The starting design is an antibody Fv that sits across the strands and neighbouring loops of an archaeal MoaD/ThiS family protein. Its heavy chain (HC) covers the strands, and its light chain (LC) meets the loops beside a short helix.

Target sequence: MRVKVSYIHIIAREIGVKEEEVEVEGNMNLKELLGLLTERHGEAFKKYVYDSDKGEVRGYAIITVNGKIIQRRNVEGVKLAEGDRVFFGIGAAGG

Starting design: VH: QVQLQESGPGLVKPSETLSLTCTVSGFSVYRYNLHWVRQAPGKGLEWLGVIYSGVKTDYNTPFTSRLTISVDTSKNQFSLKLSSVTAADTAVYYCARSDVGNLDHWGQGTLVTVSS VL: EIVLTQSPDFQSVTPKEKVTITCRASQSVKKNLHWYQQKPDQSPKLLIKHASELVSGIPSRFSGSGSGTDFTLTINSLEAEDAATYYCQQDLGDPNTFGQGTKLEIK

Modelled complex:
């Protein structure tokens, strides 16, 4: 299945793309996508979004799936579907 | 089957707020990024801003104090409001969606004239 | 802001000729460059995405090449219906920007 990924400009500049299409296994969850994107983009993605050594989303990262904000502890529970859009942003200080 | 259609008044007085709506069909506003682009008569294309997946806006720098982009998900619409308009804001206004950075579908455009 | 400079601004062309339009970015946009065709009184229409990917339904006489800062749109064997204004657009930098346009007219 194919999912689409968008990045806030700060992340996009280091990764080198603002948006991309990712081909993934059927029934992949969001945590598995985070692992795949860490492999694809290396330190740039790890720095802003996903500490792959600890298996944890960064406290300042904002993740949405189809416009719904995903709590960082819930990423394993989010199943991905064909045509889903995942957005990665950075939380502003104080909210 | 993907469609975008702009609507709103074609004439706006100076200093007032230009308000446009884009009605979309054939896709979810949460699954695409939605843009406004304008074109002054006889001029090139000017990017105004985007709403990412219906949640996060980003505006071209000259417009940050005057421009608001918003989404009404219950109506499958997104809107543009541009405050304090002048004759320099006379243009054809397009709504468009991006797939992977590319603007793959555009509305037909609507001319807005700023005049007394 | 990343400035896109197109060349030429205007070209008068004869049918069946090969036409080349260039777009130069002030900073690298990698492959994040797209080409649009706009006919009079119409909306822009996407031709080429990601520098070189032909969009479904666009004639194969259109092609794109380049990466980084230097990009080319080529129309191989021009047809009369290709008379239009062509724009490049980048989406890597903030804000998104368009080139100033290249107008092609039939001789």
């Amino acid at each position: 299945m194919r999912v689409k990924v968008s990045y806030i400009h700060i992340i996009a500049r280091e990764i080198g793309v603002k948006e991309e299409e990712v081909e993934v296994e059927g029934n992949m969850n969001l945590k598995e996508l985070l692992g795949l994107l860490t492999e694809r983009h290396g330190e740039a993605f790890k720095k802003y979004v996903y500490d792959s050594d600890k298996g944890e989303v960064r406290g300042y990262a904002i993740i949405t799936v189809n416009g719904k904000i995903i709590q960082r502890r819930n990423v394993e529970g989010v199943k991905l579907a064909e045509g889903d859009r995942v957005f990665f942003g950075i939380g502003a200080a104080g909210g | 089957q993907v469609q975008l259609q702009e609507s709103g008044p074609g004439l706006v007085k100076p200093s007032e707020t230009l308000s446009l709506t884009c009605t979309v069909s054939g896709f979810s506003v949460y699954r695409y990024n939605l843009h406004w682009v304008r074109q002054a008569p006889g001029k090139g294309l000017e990017w105004l801003g985007v709403i990412y997946s219906g949640v996060k806006t980003d505006y071209n720098t000259p417009f940050t104090s005057r421009l608001t982009i918003s989404v009404d998900t219950s109506k499958n619409q997104f809107s543009l409001k541009l405050s304090s308009v002048t004759a320099a804001d006379t243009a054809v206004y397009y709504c468009a969606r991006s797939d992977v950075g590319n603007l793959d579908h555009w509305g037909q455009g609507t001319l807005v004239t700023v005049s007394s | 802001e990343i400035v896109l400079t197109q060349s030429p601004d205007f070209q008068s062309v004869t049918p069946k000729e090969k036409v080349t339009i260039t777009c130069r970015a002030s900073q690298s946009v990698k492959k994040n460059l797209h080409w649009y065709q706009q006919k009079p009184d119409q909306s822009p229409k996407l031709l080429i995405k990601h520098a070189s990917e032909l969009v479904s339904g666009i004639p194969s006489r259109f092609s794109g090449s380049g990466s980084g800062t230097d990009f080319t749109l080529t129309i191989n064997s021009l047809e009369a219906e290709d008379a239009a204004t062509y724009y490049c657009q980048q989406d890597l930098g903030d804000p998104n920007t368009f080139g100033q346009g290249t107008k092609l007219e039939i001789k």

All structures and binding changes here are computed predictions, not observations. Numbering is sequential along each chain, and residues without an HC or LC label are the target's.

At the start, HC Asn33, HC Ser98 and the backbone of HC Gly101 hydrogen-bond to Glu19. Salt bridges join HC Asp99 to Lys4, HC Arg31 to Asp84, and LC Asp94 to Lys18, while HC Tyr52 rests against Phe87.

The candidate with LC Asp91Glu should bind the target about as avidly as the starting design. The aspartate lies close to Glu19, a like charge, whereas the glutamate makes a backbone hydrogen bond to Lys18. The position stays acidic, which may be why little changes. The mutation is not kept.

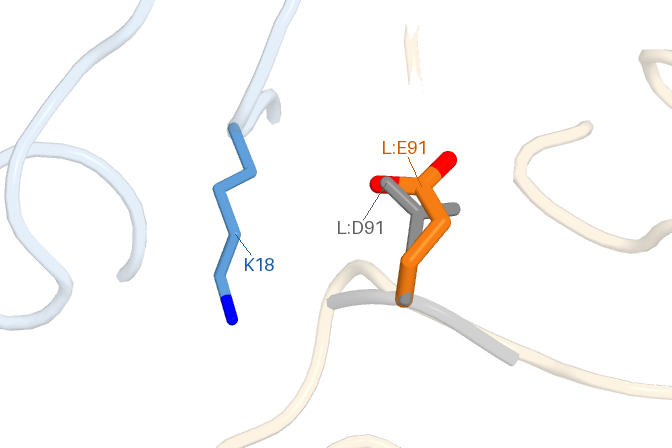
LC Asp91Glu beside Lys18, with the old side chain in gray, the new one in orange and the target in blue. In every panel, a dashed line is a polar contact in that particular model; the discussion ignores those that don't recur across predictions.

Flagging HC Tyr30Phe: predicted binding is probably indistinguishable from the best design so far. Both rings lie against Asn66 and Gly67, so the hydroxyl appears to add little. Tyrosine stays.

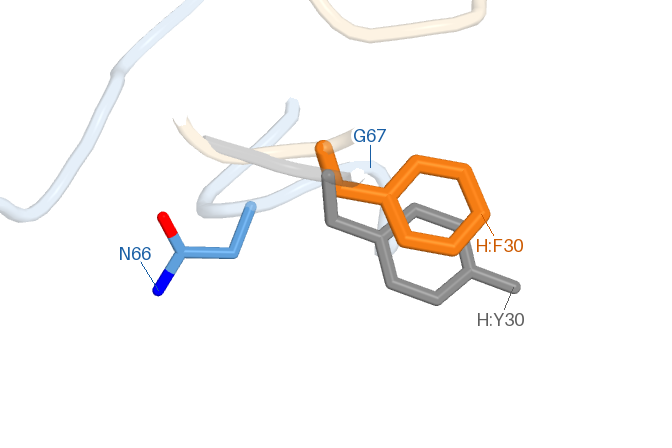
HC Tyr30Phe with target Asn66 and Gly67.

On this prediction, HC Val100Asp would make binding much weaker. Valine rests against Glu19 and Glu20, and with aspartate the complex cannot be placed reliably. Repulsion from those glutamates is plausible, as is the loss of a compact nonpolar contact. Valine stays.

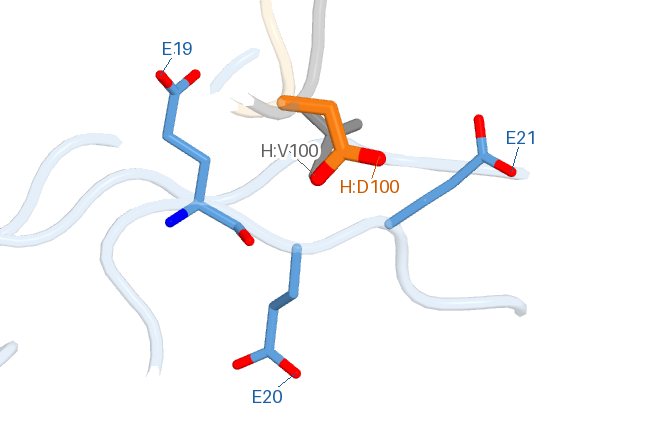
HC Val100Asp laid onto the earlier design's pose, with target Glu19, Glu20 and Glu21.

The candidate with LC Gly93Ser is expected to bind less avidly than the best design so far. Glycine makes a backbone hydrogen bond to Lys18, which serine only grazes. HC Val55 gains contact with Phe87 and LC Asp91 gains a backbone hydrogen bond to Lys18, apparently without compensating. The loop may need a shape that glycine adopts more easily, and serine is dropped.

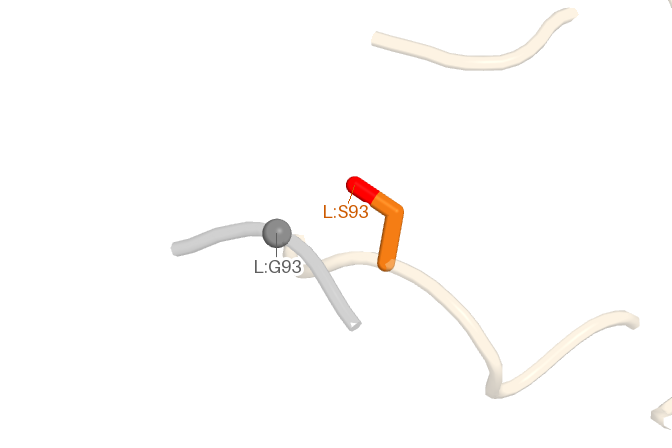
Close-up of LC Gly93Ser.

Flagging HC Asn33Trp: modelled binding is probably looser than in the best design so far. Hydrogen bonds to Ser6 and Glu19 give way to a large ring against Ser6, Ile8, Lys18 and Phe87. HC Val100 gains a backbone hydrogen bond to Glu19, but HC Arg31 loses its bonds to Glu82 and Asp84, and HC Asp99 its backbone bond to Arg85. Extra packing seems a poor trade for these polar contacts, so asparagine stays.

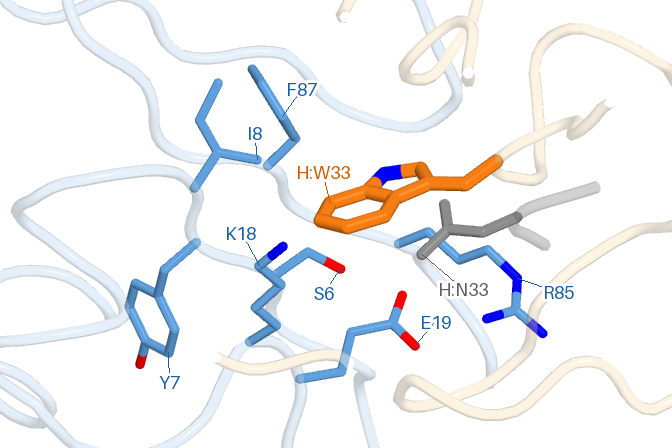
HC Asn33Trp among target Ser6, Ile8, Lys18, Glu19 and Phe87.

On this prediction, LC Asn96Asp would make binding stronger. Asparagine hardly reaches Lys18, while aspartate forms a salt bridge with it. The side chains are almost the same size, so the gain likely comes from adding a complementary charge without adding bulk. This candidate becomes the best design so far.

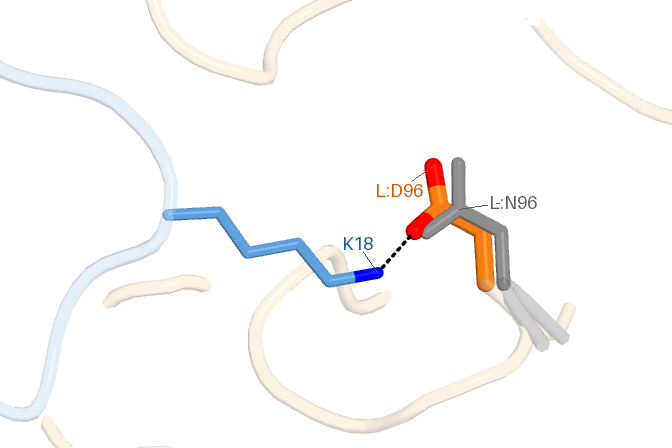
LC Asn96Asp with target Lys18.

The candidate adding HC Tyr30Ser should bind about as avidly as the best design so far. The ring's packing against Asn66 and Gly67 shrinks to a light touch on Gly67. HC Arg31 leaves Glu82, Gly83 and Asp84 to hydrogen-bond with Asn66, HC Tyr32 settles against Arg85, and HC Ser53 hydrogen-bonds to Thr64. Gains and losses appear to cancel, and the mutation is not carried forward.

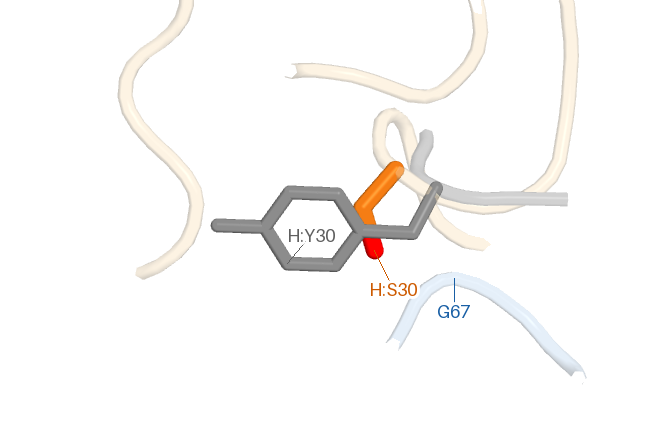
HC Tyr30Ser near target Gly67, with the old binder laid onto the new pose.

Flagging HC Val100Arg: predicted binding is probably far looser than in the best design so far. Although a positive charge might seem suited to valine's neighbours, Glu19 and Glu20, no dependable binding arrangement emerges. With both charges faring badly, the site probably prefers a small nonpolar side chain. Valine again stays.

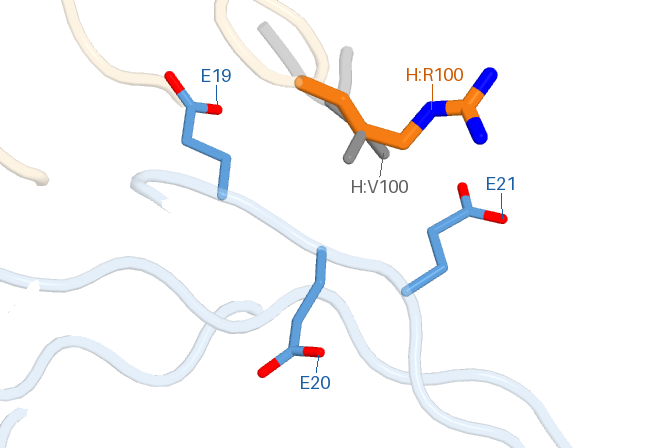
HC Val100Arg with target Glu19, Glu20 and Glu21.

On this prediction, LC Gly93Ser, now tried alongside LC Asp96, would make binding much weaker. The backbone hydrogen bond to Lys18 disappears again, and serine merely brushes Arg13. HC Arg31 also loses its contacts with Glu82 and Gly83. A setback in both backgrounds supports the idea that this loop needs glycine, which is retained.

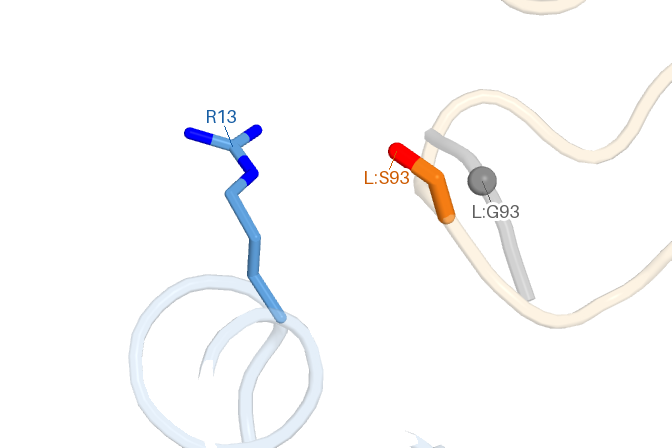
LC Gly93Ser with target Arg13.

The candidate with LC Asn32Ala is expected to bind less avidly than the best design so far. Asparagine hydrogen-bonds to the backbone of Gly16, whereas alanine has no polar side chain and holds no lasting contact. LC Lys30 also leaves Gly16, and LC Asp94 loses its salt bridge to Lys18. HC Asp58 gains contact with His9, and HC Arg31 trades packing on Gly83 for a hydrogen bond to its backbone. The amide probably steadies the LC side of the interface, and it stays.

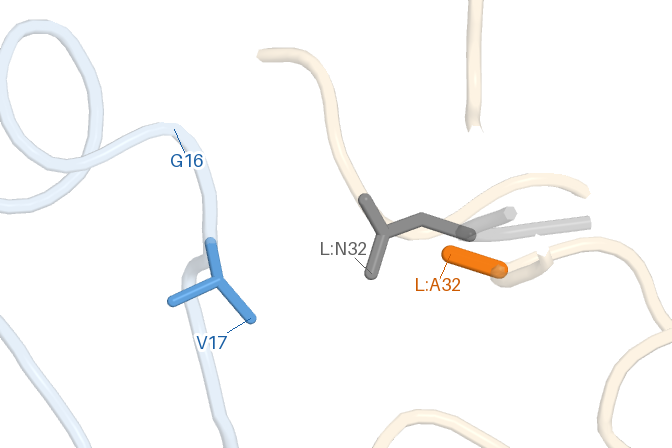
LC Asn32Ala with target Gly16 and Val17.

Flagging HC Arg31Tyr: computed binding is probably far looser than in the best design so far. Arginine hydrogen-bonds to the Glu82 backbone, lies against Gly83 and pairs with Asp84, and it makes a backbone hydrogen bond to Arg85. The tyrosine candidate has no trustworthy pose, so its contacts cannot explain the result, though a rigid ring may simply not fit. It is set aside.

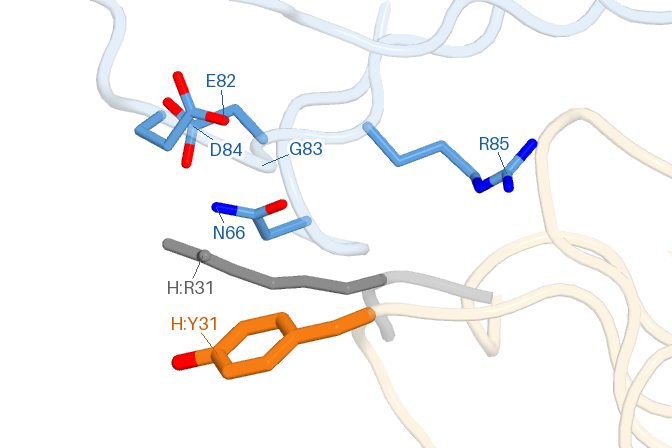
HC Arg31Tyr laid onto the earlier design's pose, with target Asn66, Glu82, Gly83, Asp84 and Arg85.

On this prediction, LC Leu92Phe would make binding much weaker. Leucine nestles against Gly16 and Val17, but phenylalanine keeps only Gly16. LC Lys30 and LC Asn32 both lose Gly16, and HC Arg31 loses Gly83. New contacts from HC Asp58 to His9 and from HC Val100 to Lys4 do not appear to compensate. The broader ring may push its neighbours off the target loop, and leucine is kept.

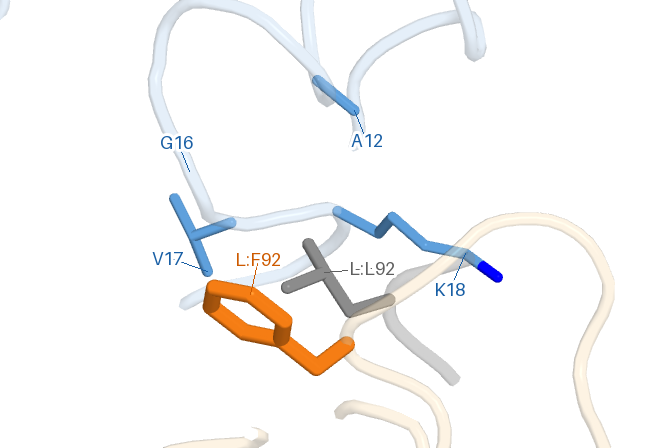
LC Leu92Phe with target Ala12, Gly16, Val17 and Lys18.

The candidate with HC Gly101Leu is expected to bind far less avidly than the best design so far. Glycine makes a backbone hydrogen bond to Glu19, and with leucine the placement on the target becomes uncertain. Such a close backbone approach probably leaves no room for a bulky side chain. Glycine stays.

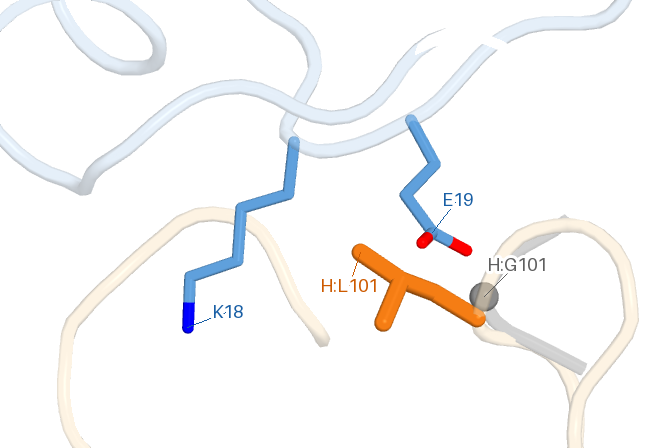
HC Gly101Leu with target Lys18 and Glu19.

Flagging HC Arg31Gly: predicted binding is probably tighter than in the best design so far. Contacts with Glu82, Gly83 and Asp84 vanish, but the backbone hydrogen bond to Arg85 survives. HC Tyr32 now lies against Arg85, HC Tyr52 hydrogen-bonds to Lys18, and HC Ser53 to Thr64. In exchange, HC Tyr30 loses Asn66, HC Val55 loses Gly67, and HC Asn33 loses its hydrogen bond to Glu19. Removing the side chain may let the HC loops seat better, which tyrosine's bulk would not allow. The mutation is carried forward with LC Asn96Asp.

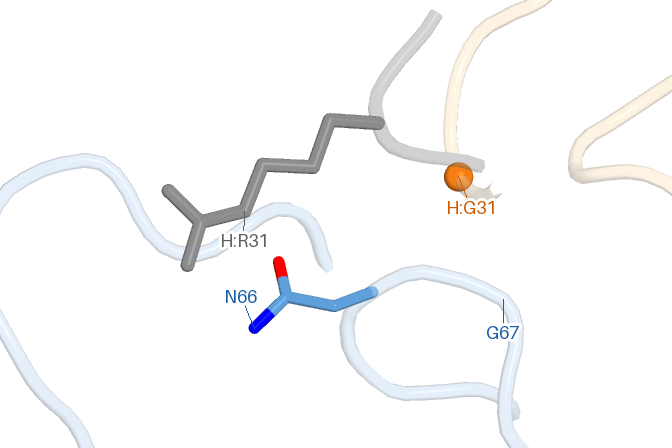
HC Arg31Gly near target Asn66 and Gly67, with the old binder laid onto the new pose.

On this prediction, HC Asn102Gly would make binding stronger. Asparagine has no persistent target contact and glycine only skims Glu19, so the effect looks indirect. HC Asn33 and the backbone of HC Gly101 both gain hydrogen bonds to Glu19, suggesting that a more flexible loop fits better around that residue. The mutation is kept.

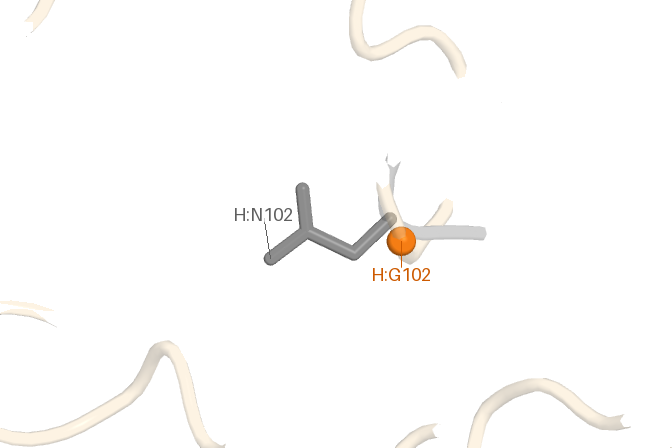
Close-up of HC Asn102Gly.

The best design overall is HC Arg31Gly/HC Asn102Gly/LC Asn96Asp. It is predicted to bind far better than the starting design, and its interface is modelled with confidence.

Final design: VH: QVQLQESGPGLVKPSETLSLTCTVSGFSVYGYNLHWVRQAPGKGLEWLGVIYSGVKTDYNTPFTSRLTISVDTSKNQFSLKLSSVTAADTAVYYCARSDVGGLDHWGQGTLVTVSS VL: EIVLTQSPDFQSVTPKEKVTITCRASQSVKKNLHWYQQKPDQSPKLLIKHASELVSGIPSRFSGSGSGTDFTLTINSLEAEDAATYYCQQDLGDPDTFGQGTKLEIK

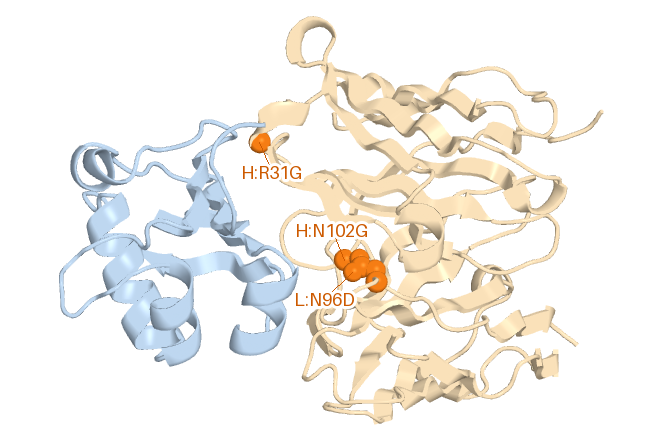
The final complex, with the target in pale blue, the binder in pale orange and the side chains that differ from the start as orange spheres.

The predictions favor a binder organized around target Lys18 and Glu19. Glu19 takes hydrogen bonds from the small polar side chains of HC Asn33 and HC Ser98 and from the backbone of HC Gly101. Near Lys18, aspartate is preferred to asparagine at LC position 96, although its salt bridge is not among the final modelled contacts. Around this centre, HC Asp99 pairs with Lys4 and Arg85, while HC Tyr52, HC Ser53 and HC Val55 cover Phe87, though no candidate tests these positions. The Gly16 loop is best met by an amide at LC position 32 and leucine at LC position 92.

Elsewhere the predictions favor small residues: glycine at HC positions 31, 101 and 102 and at LC position 93, and valine at HC position 100. HC position 30 tolerates phenylalanine or serine, and LC position 91 accepts either acid. They argue against aspartate or arginine at HC position 100, replacing the glycine at HC position 101 or LC position 93, and aromatic rings at HC positions 31 and 33 or LC position 92.